Client: What is the starting design, and how does it sit?

Consultant: It is a nanobody against a prolyl 4-hydroxylase alpha subunit Fe(2+) 2OG dioxygenase domain-containing protein from Burkholderia ubonensis. All structures and binding changes here are computed, and no measurement confirms them.

Client: The target sequence is: MRYVATGSHFRFYRYREGQYFKPHRDGSQQDGQNESRVTAFFYLNDADGGETVPMPYGPREQWAYRPISPRAGDALLFEHRVWHEGRSVNSGEKYVLRTDLFYTERINLVES

The starting nanobody is: QVQLVESGGGLVQAGGSLRLSCAASRRLFDFARMAWFRQAPGKEREFVAKIGPVLGATTYGDSVKGRFTISRDKGKNTVYLQMDSLKPEDTAVYYCAARRLIVLGGEFYEPYYWGQGTQVTVSS

The two are predicted to dock like this:
């Protein structure tokens, strides 16, 4: 499958102090012959806590990658099948915009 | 193949203005935080400004706040640095940079991309 387009629908997430998102995987969407396979997170502000923690090998803390602190203007791309969590927001708020990348062929997110 | 290409550098009098351009590949432009850094001879590389994809959230280094403006033009896959009220201290090579955070195939990638740089010289 190859990259076709970024989805036209963006989801806006607001996390208040103390809010988190338990480990999960994102769902896939269909658009005709194309299907989404990659999540794009766009961090809209710097947050205190609220790290995104990828867990590619399963929803276990021992399998977690380095926590990714929300920083305004950063983008994080990951396959839908990657387990991940949002850690608790320590103070203030966290704003994230999500969209999906649609494919019909093999994906290649790392440019060489 | 990913390239960042800066342009717009040159010689300018103190108090003058310049606009730098950074052309990027579409994938970098769409999904990377873009930034400008500068380096004067004998000094460490200094952060100047950054702009996020999509909504274009901006951040500036303290030494340039109020004088420089970073912006983006989606139609041209280009990021600009408008530099006003230039000072001799702004003399440096200016670099365009991009960063993405990717988790793919069970691997974490944090690729960084740098342009070749463009010289800005501010005469007193």

Consultant: Numbering runs sequentially along each chain, without an antibody scheme. In CDR3, binder L101 and V103 form backbone hydrogen bonds with the target strand running from A75 to E79. Binder F31, P53 and V54 gather around target F42, while binder R33 and R99 form salt bridges with target D74. This design is our first template, the best so far, against which replacements are judged.

Client: What does binder V103Y do? The valine touches target P54, F78 and V82.

Consultant: Predicted binding is about the same, so the template stays. Tyrosine adds target P56 but loses the backbone bond to target E79, and nearby binder residues let go of target L109. Those changes may cancel.

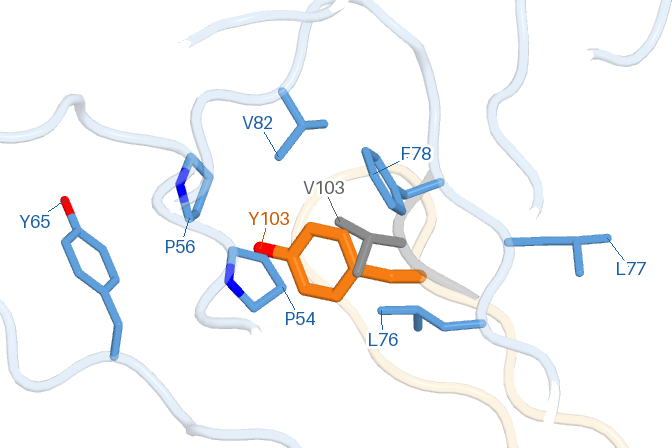
V103Y near target P54, P56, F78 and V82, with the old side chain gray, the new one orange and target residues blue. Only one of the repeated predictions is pictured each time, with dashes for its possible hydrogen bonds; the text follows the consensus of the predictions, so the two can differ.

Client: And P53Y, L104F and G105N together? The proline meets target F42 and G73, the leucine meets target E79, I107 and L109, and the glycine's backbone bonds to E79.

Consultant: They are expected to help, and all enter the template. Binder Y53 keeps target F42, while F104 and N105 stay with target E79. No new contact explains the gain, and no single replacement can take credit.

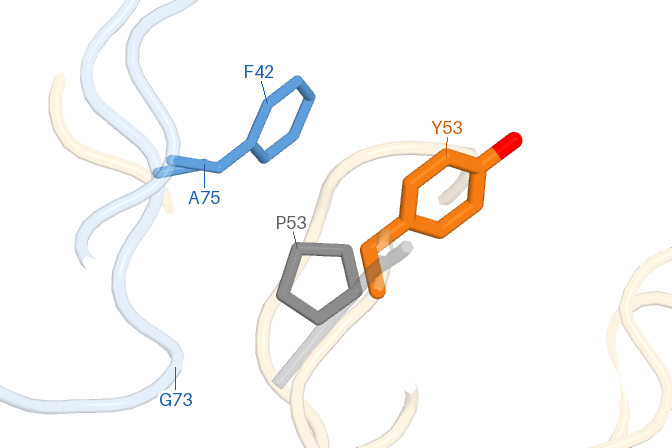
P53Y beside target F42, G73 and A75.

Client: What about R99Y? That arginine now lies near target R66, a like charge.

Consultant: It is predicted to destabilize the complex severely, and no reliable pose emerges. Relieving repulsion sounds attractive, but the arginine pairs with target D74 in the starting design, so its charge may still matter there.

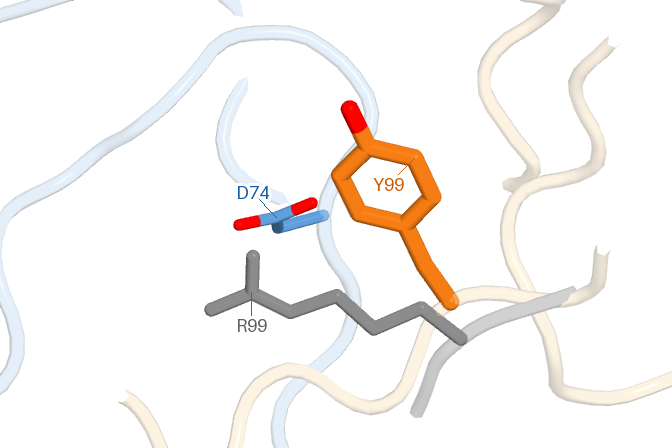
R99Y laid onto the template's pose, near target D74.

Client: How does Y53A fare, given that the tyrosine rests against target F42?

Consultant: That is a predicted loss, with the binder's placement uncertain. Alanine probably covers too little of the target's aromatic ring.

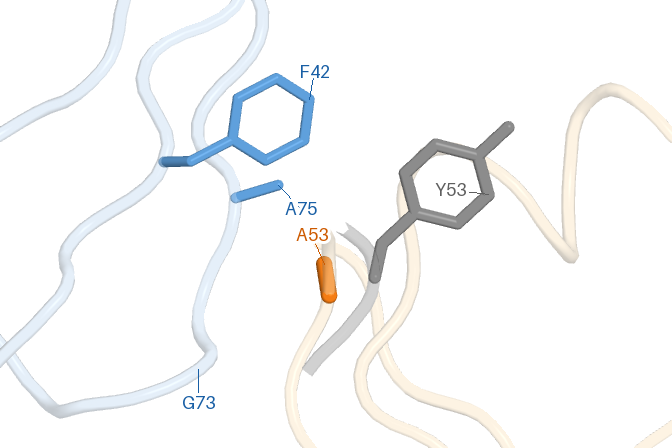
Y53A with target F42, G73 and A75.

Client: Binder K50 hydrogen bonds to the backbone of target A72. What happens with K50R?

Consultant: It is expected to hurt, and the modelled complex is unreliable. The charge is preserved, so arginine's bulkier tip may be the difficulty.

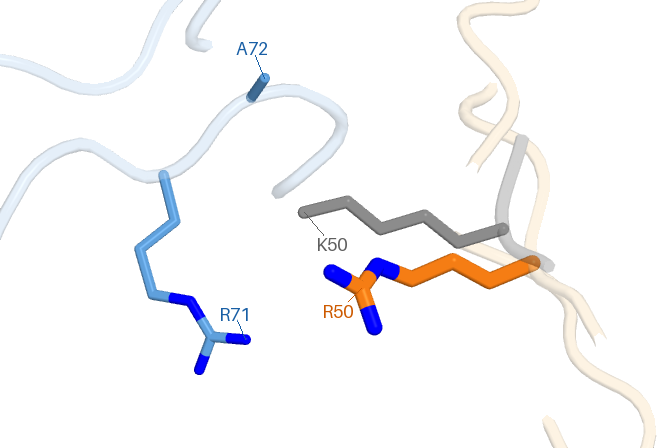
K50R next to target R71 and A72.

Client: The next round pairs L101V with I102R. The leucine touches target L76 and makes backbone bonds to A75 and L77, while the isoleucine only grazes target L76 and L77.

Consultant: The pair is predicted to diminish binding sharply, leaving no trustworthy pose. Valine may reach L76 poorly, or arginine may be unwelcome among leucines.

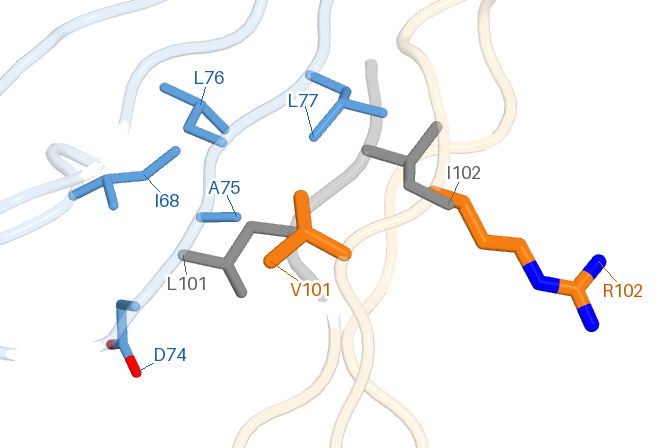
L101V and I102R along target D74, A75, L76 and L77.

Client: What of L28P, Y53H and F108L? Binder L28 has no lasting contact, Y53 meets target F42, and F108 meets target Y65 and I68.

Consultant: Together they are expected to hurt, and the pose is unresolved. Two contacting rings give way to smaller side chains and proline constrains CDR1, so any of them could contribute.

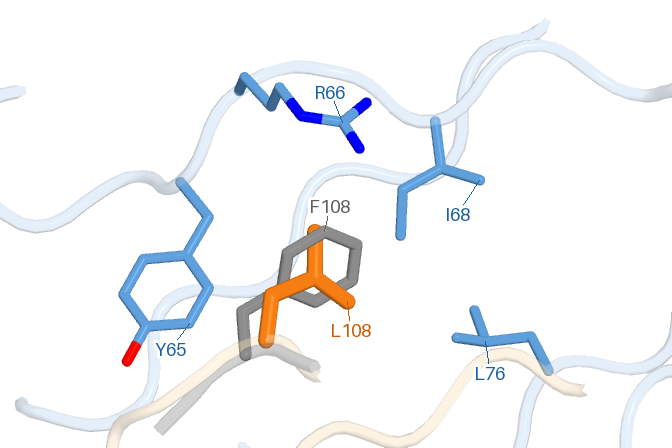
F108L near target Y65, R66, I68 and L76.

Client: And F108D alone, replacing that ring beside target Y65 and I68?

Consultant: A large predicted loss follows, without a dependable pose. A short, charged aspartate is probably a poor partner for those largely nonpolar side chains.

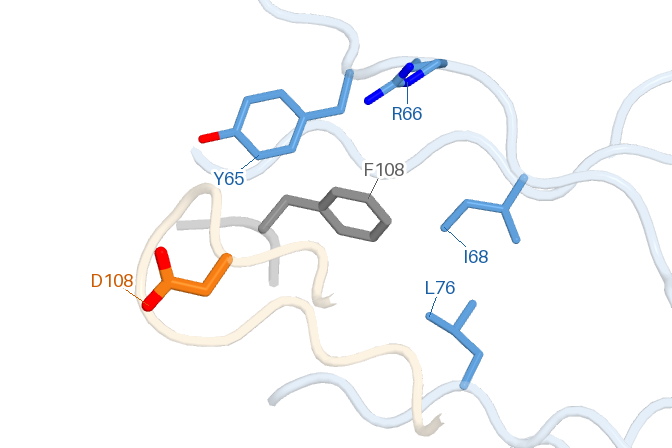
F108D with target Y65, R66, I68 and L76.

Client: How about V54F with N105G? The valine touches target F10, F42 and L97, and the asparagine's backbone bonds to target E79.

Consultant: This is predicted to destabilize the complex, and its arrangement is unclear. Phenylalanine may crowd the hydrophobic patch, or glycine may loosen CDR3.

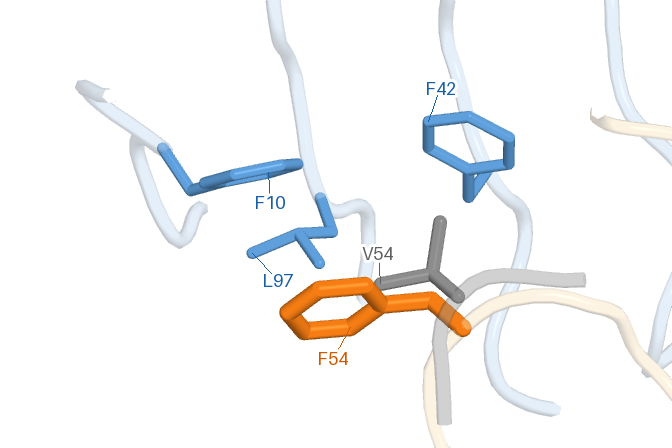
V54F among target F10, F42 and L97.

Client: Binder R100 lies against target L77. What does R100L bring?

Consultant: It brings a predicted gain and joins the template. Leucine touches both target A75 and L77, a nonpolar surface that likely suits it better than a charged side chain. Elsewhere, binder R27 picks up target Y3 and R99 picks up target D74, although binder K50 loses its bond to target A72.

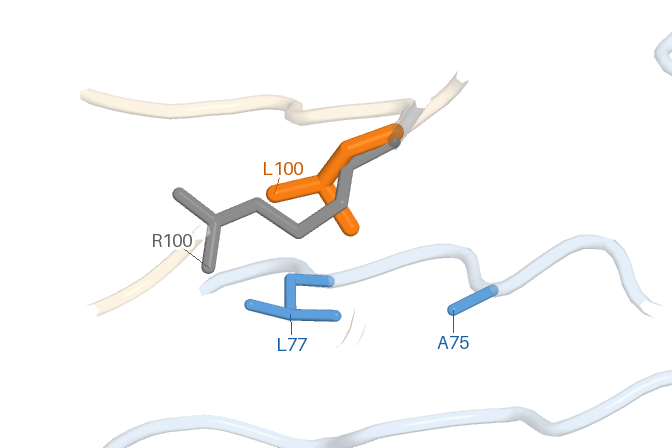
R100L beside target A75 and L77.

Client: And L55N, where the leucine touches target L44?

Consultant: It is predicted to boost binding, so it is carried forward. Asparagine makes no persistent contact, but binder V54 takes over target L44 and binder Y53 reaches target F10. Perhaps CDR2 settles better with a polar residue at this spot.

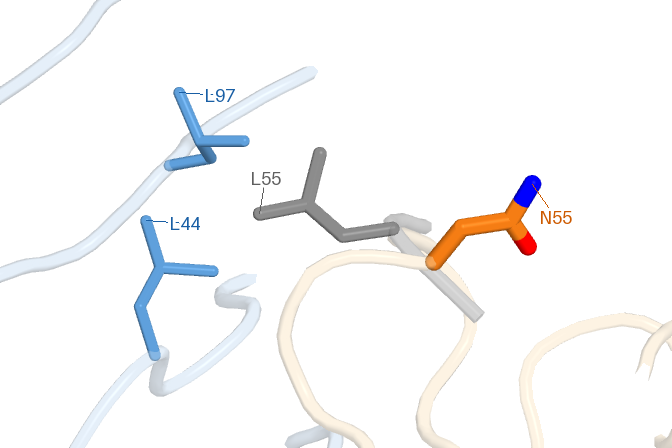
L55N near target L44 and L97.

Client: What about F31I, R33T and L101E? Binder F31 contacts target Y3, T6, F42 and L101, and R33 contacts target G73. The binder's own L101 touches target D74 and L76 while bonding to their strand.

Consultant: The combination is expected to hurt badly. Binder I31 touches only target F42 and L77, and T33 bonds to target G73's backbone. Binder E101 keeps the strand bonds and forms a salt bridge with target R66, but binder E110 loses its own bridge to R66. That exchange may offer little to offset the lost ring and positive charge.

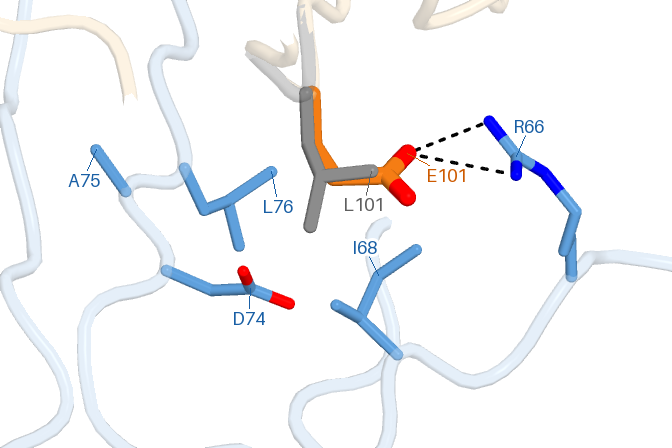
L101E with target R66, I68, D74, A75 and L76.

Client: What does R33N do alone, with the arginine against target G73?

Consultant: It is predicted to diminish binding greatly. Asparagine still touches G73, but binder R99 loses target D74 and Y53 loses target F10. I infer that a positive charge is valuable near the acidic D74.

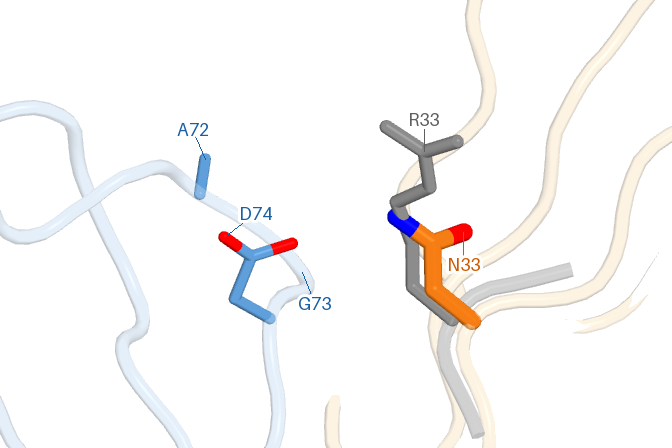
R33N beside target A72, G73 and D74.

Client: And F31Y with F108E? The first ring sits among target Y3, T6, F42 and L101, the second against target R66 and I68.

Consultant: The predicted loss is large, and the nanobody adopts another pose. Binder Y31 now meets target R81, while E108 finds no regular partner. Acid at 108 fits the F108D result, though the added hydroxyl at 31 could also contribute.

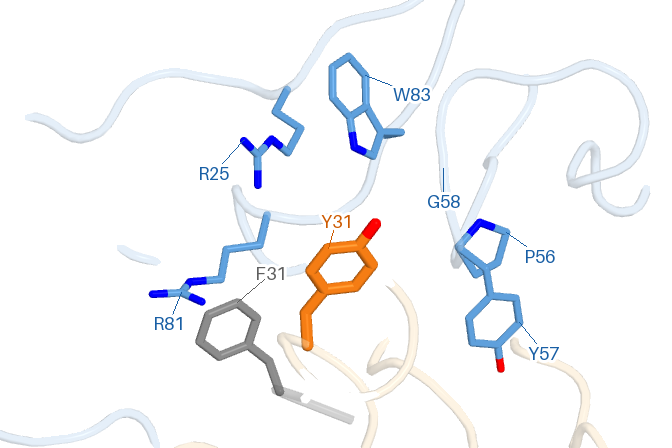
F31Y with the old binder laid onto the new pose, near target P56, Y57, R81 and W83.

Client: How do R33K and N105I fare? The arginine touches target G73, and the asparagine's backbone bonds to target E79.

Consultant: They are predicted to stabilize the complex, and both go into the template. Lysine keeps G73, forms a salt bridge with target D74 and bonds to target A72's backbone. Isoleucine keeps the E79 bond and adds target P56, R81 and V82, while binder V103 regains its backbone bond to E79. Better charge pairing and added nonpolar contact are both plausible causes.

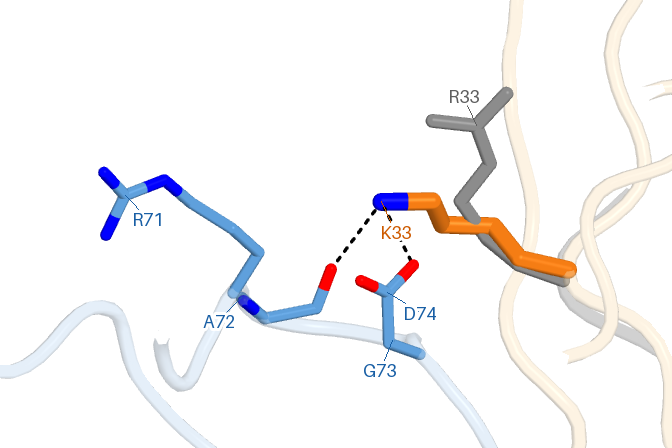
R33K next to target R71, A72, G73 and D74.

Client: What about R27A, K33L and V54M? Binder R27 touches target Y3 and bonds to its backbone, K33 engages target A72, G73 and D74, and V54 meets target F42, L44 and L97.

Consultant: This set is expected to hurt. Methionine adds target F10, but alanine loses Y3 and leucine retains only G73. The missing polar interactions probably outweigh the extra hydrophobic contact.

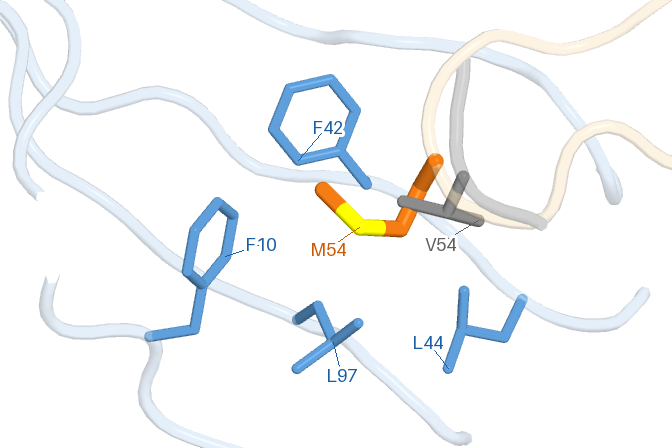
V54M among target F10, F42, L44 and L97.

Client: And R27S, F31V and I102T? Binder R27 holds target Y3, F31 touches target Y3, T6, F42 and L101, and I102 rests on target L77.

Consultant: They are predicted to destabilize the complex substantially, and no credible pose results. Each side chain becomes smaller or more polar, which may leave the surface around target Y3, F42 and L77 poorly covered.

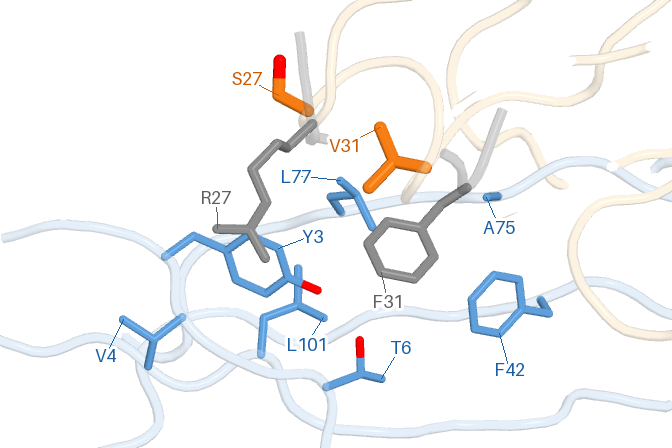
F31V and R27S laid onto the template's pose, near target Y3, T6, F42, L77 and L101.

Client: Which design comes out best overall?

Consultant: The template carrying R33K, P53Y, L55N, R100L, L104F and G105I relative to the start. It shows a large predicted gain, and its modelled interface is confident.

Its sequence is: QVQLVESGGGLVQAGGSLRLSCAASRRLFDFAKMAWFRQAPGKEREFVAKIGYVNGATTYGDSVKGRFTISRDKGKNTVYLQMDSLKPEDTAVYYCAARLLIVFIGEFYEPYYWGQGTQVTVSS

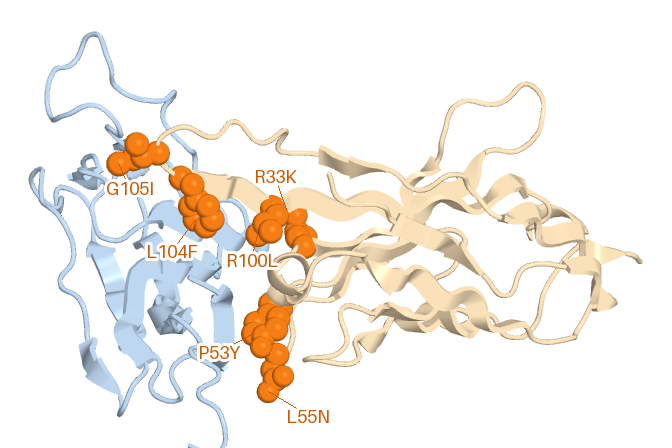
The whole final complex, with the target pale blue, the binder pale orange and side chains that differ from the start as orange spheres.

Client: So what does this target want from a binder?

Consultant: The predictions favor a CDR3 that pairs its backbone with target A75, L77 and E79, chiefly through binder 101 and 103. Hydrophobic side chains from binder 100 to 105 cover that strand and reach target V38, P56 and V82. Around target F42, they favor binder F31, Y53 and a compact V54, with polar asparagine at 55. Near target D74, they favor positive charge from binder K33 and R99. Binder R27 supplies contact with target Y3.

They disfavor neutral side chains at binder 33 or 99, alanine at 53, arginine at 50 and acid at 108, even though F108 has no steady contact in the final model. Replacing binder 27, 31, 54, 101 or 102 also accompanies predicted losses, but only in combinations, so those cautions are less certain.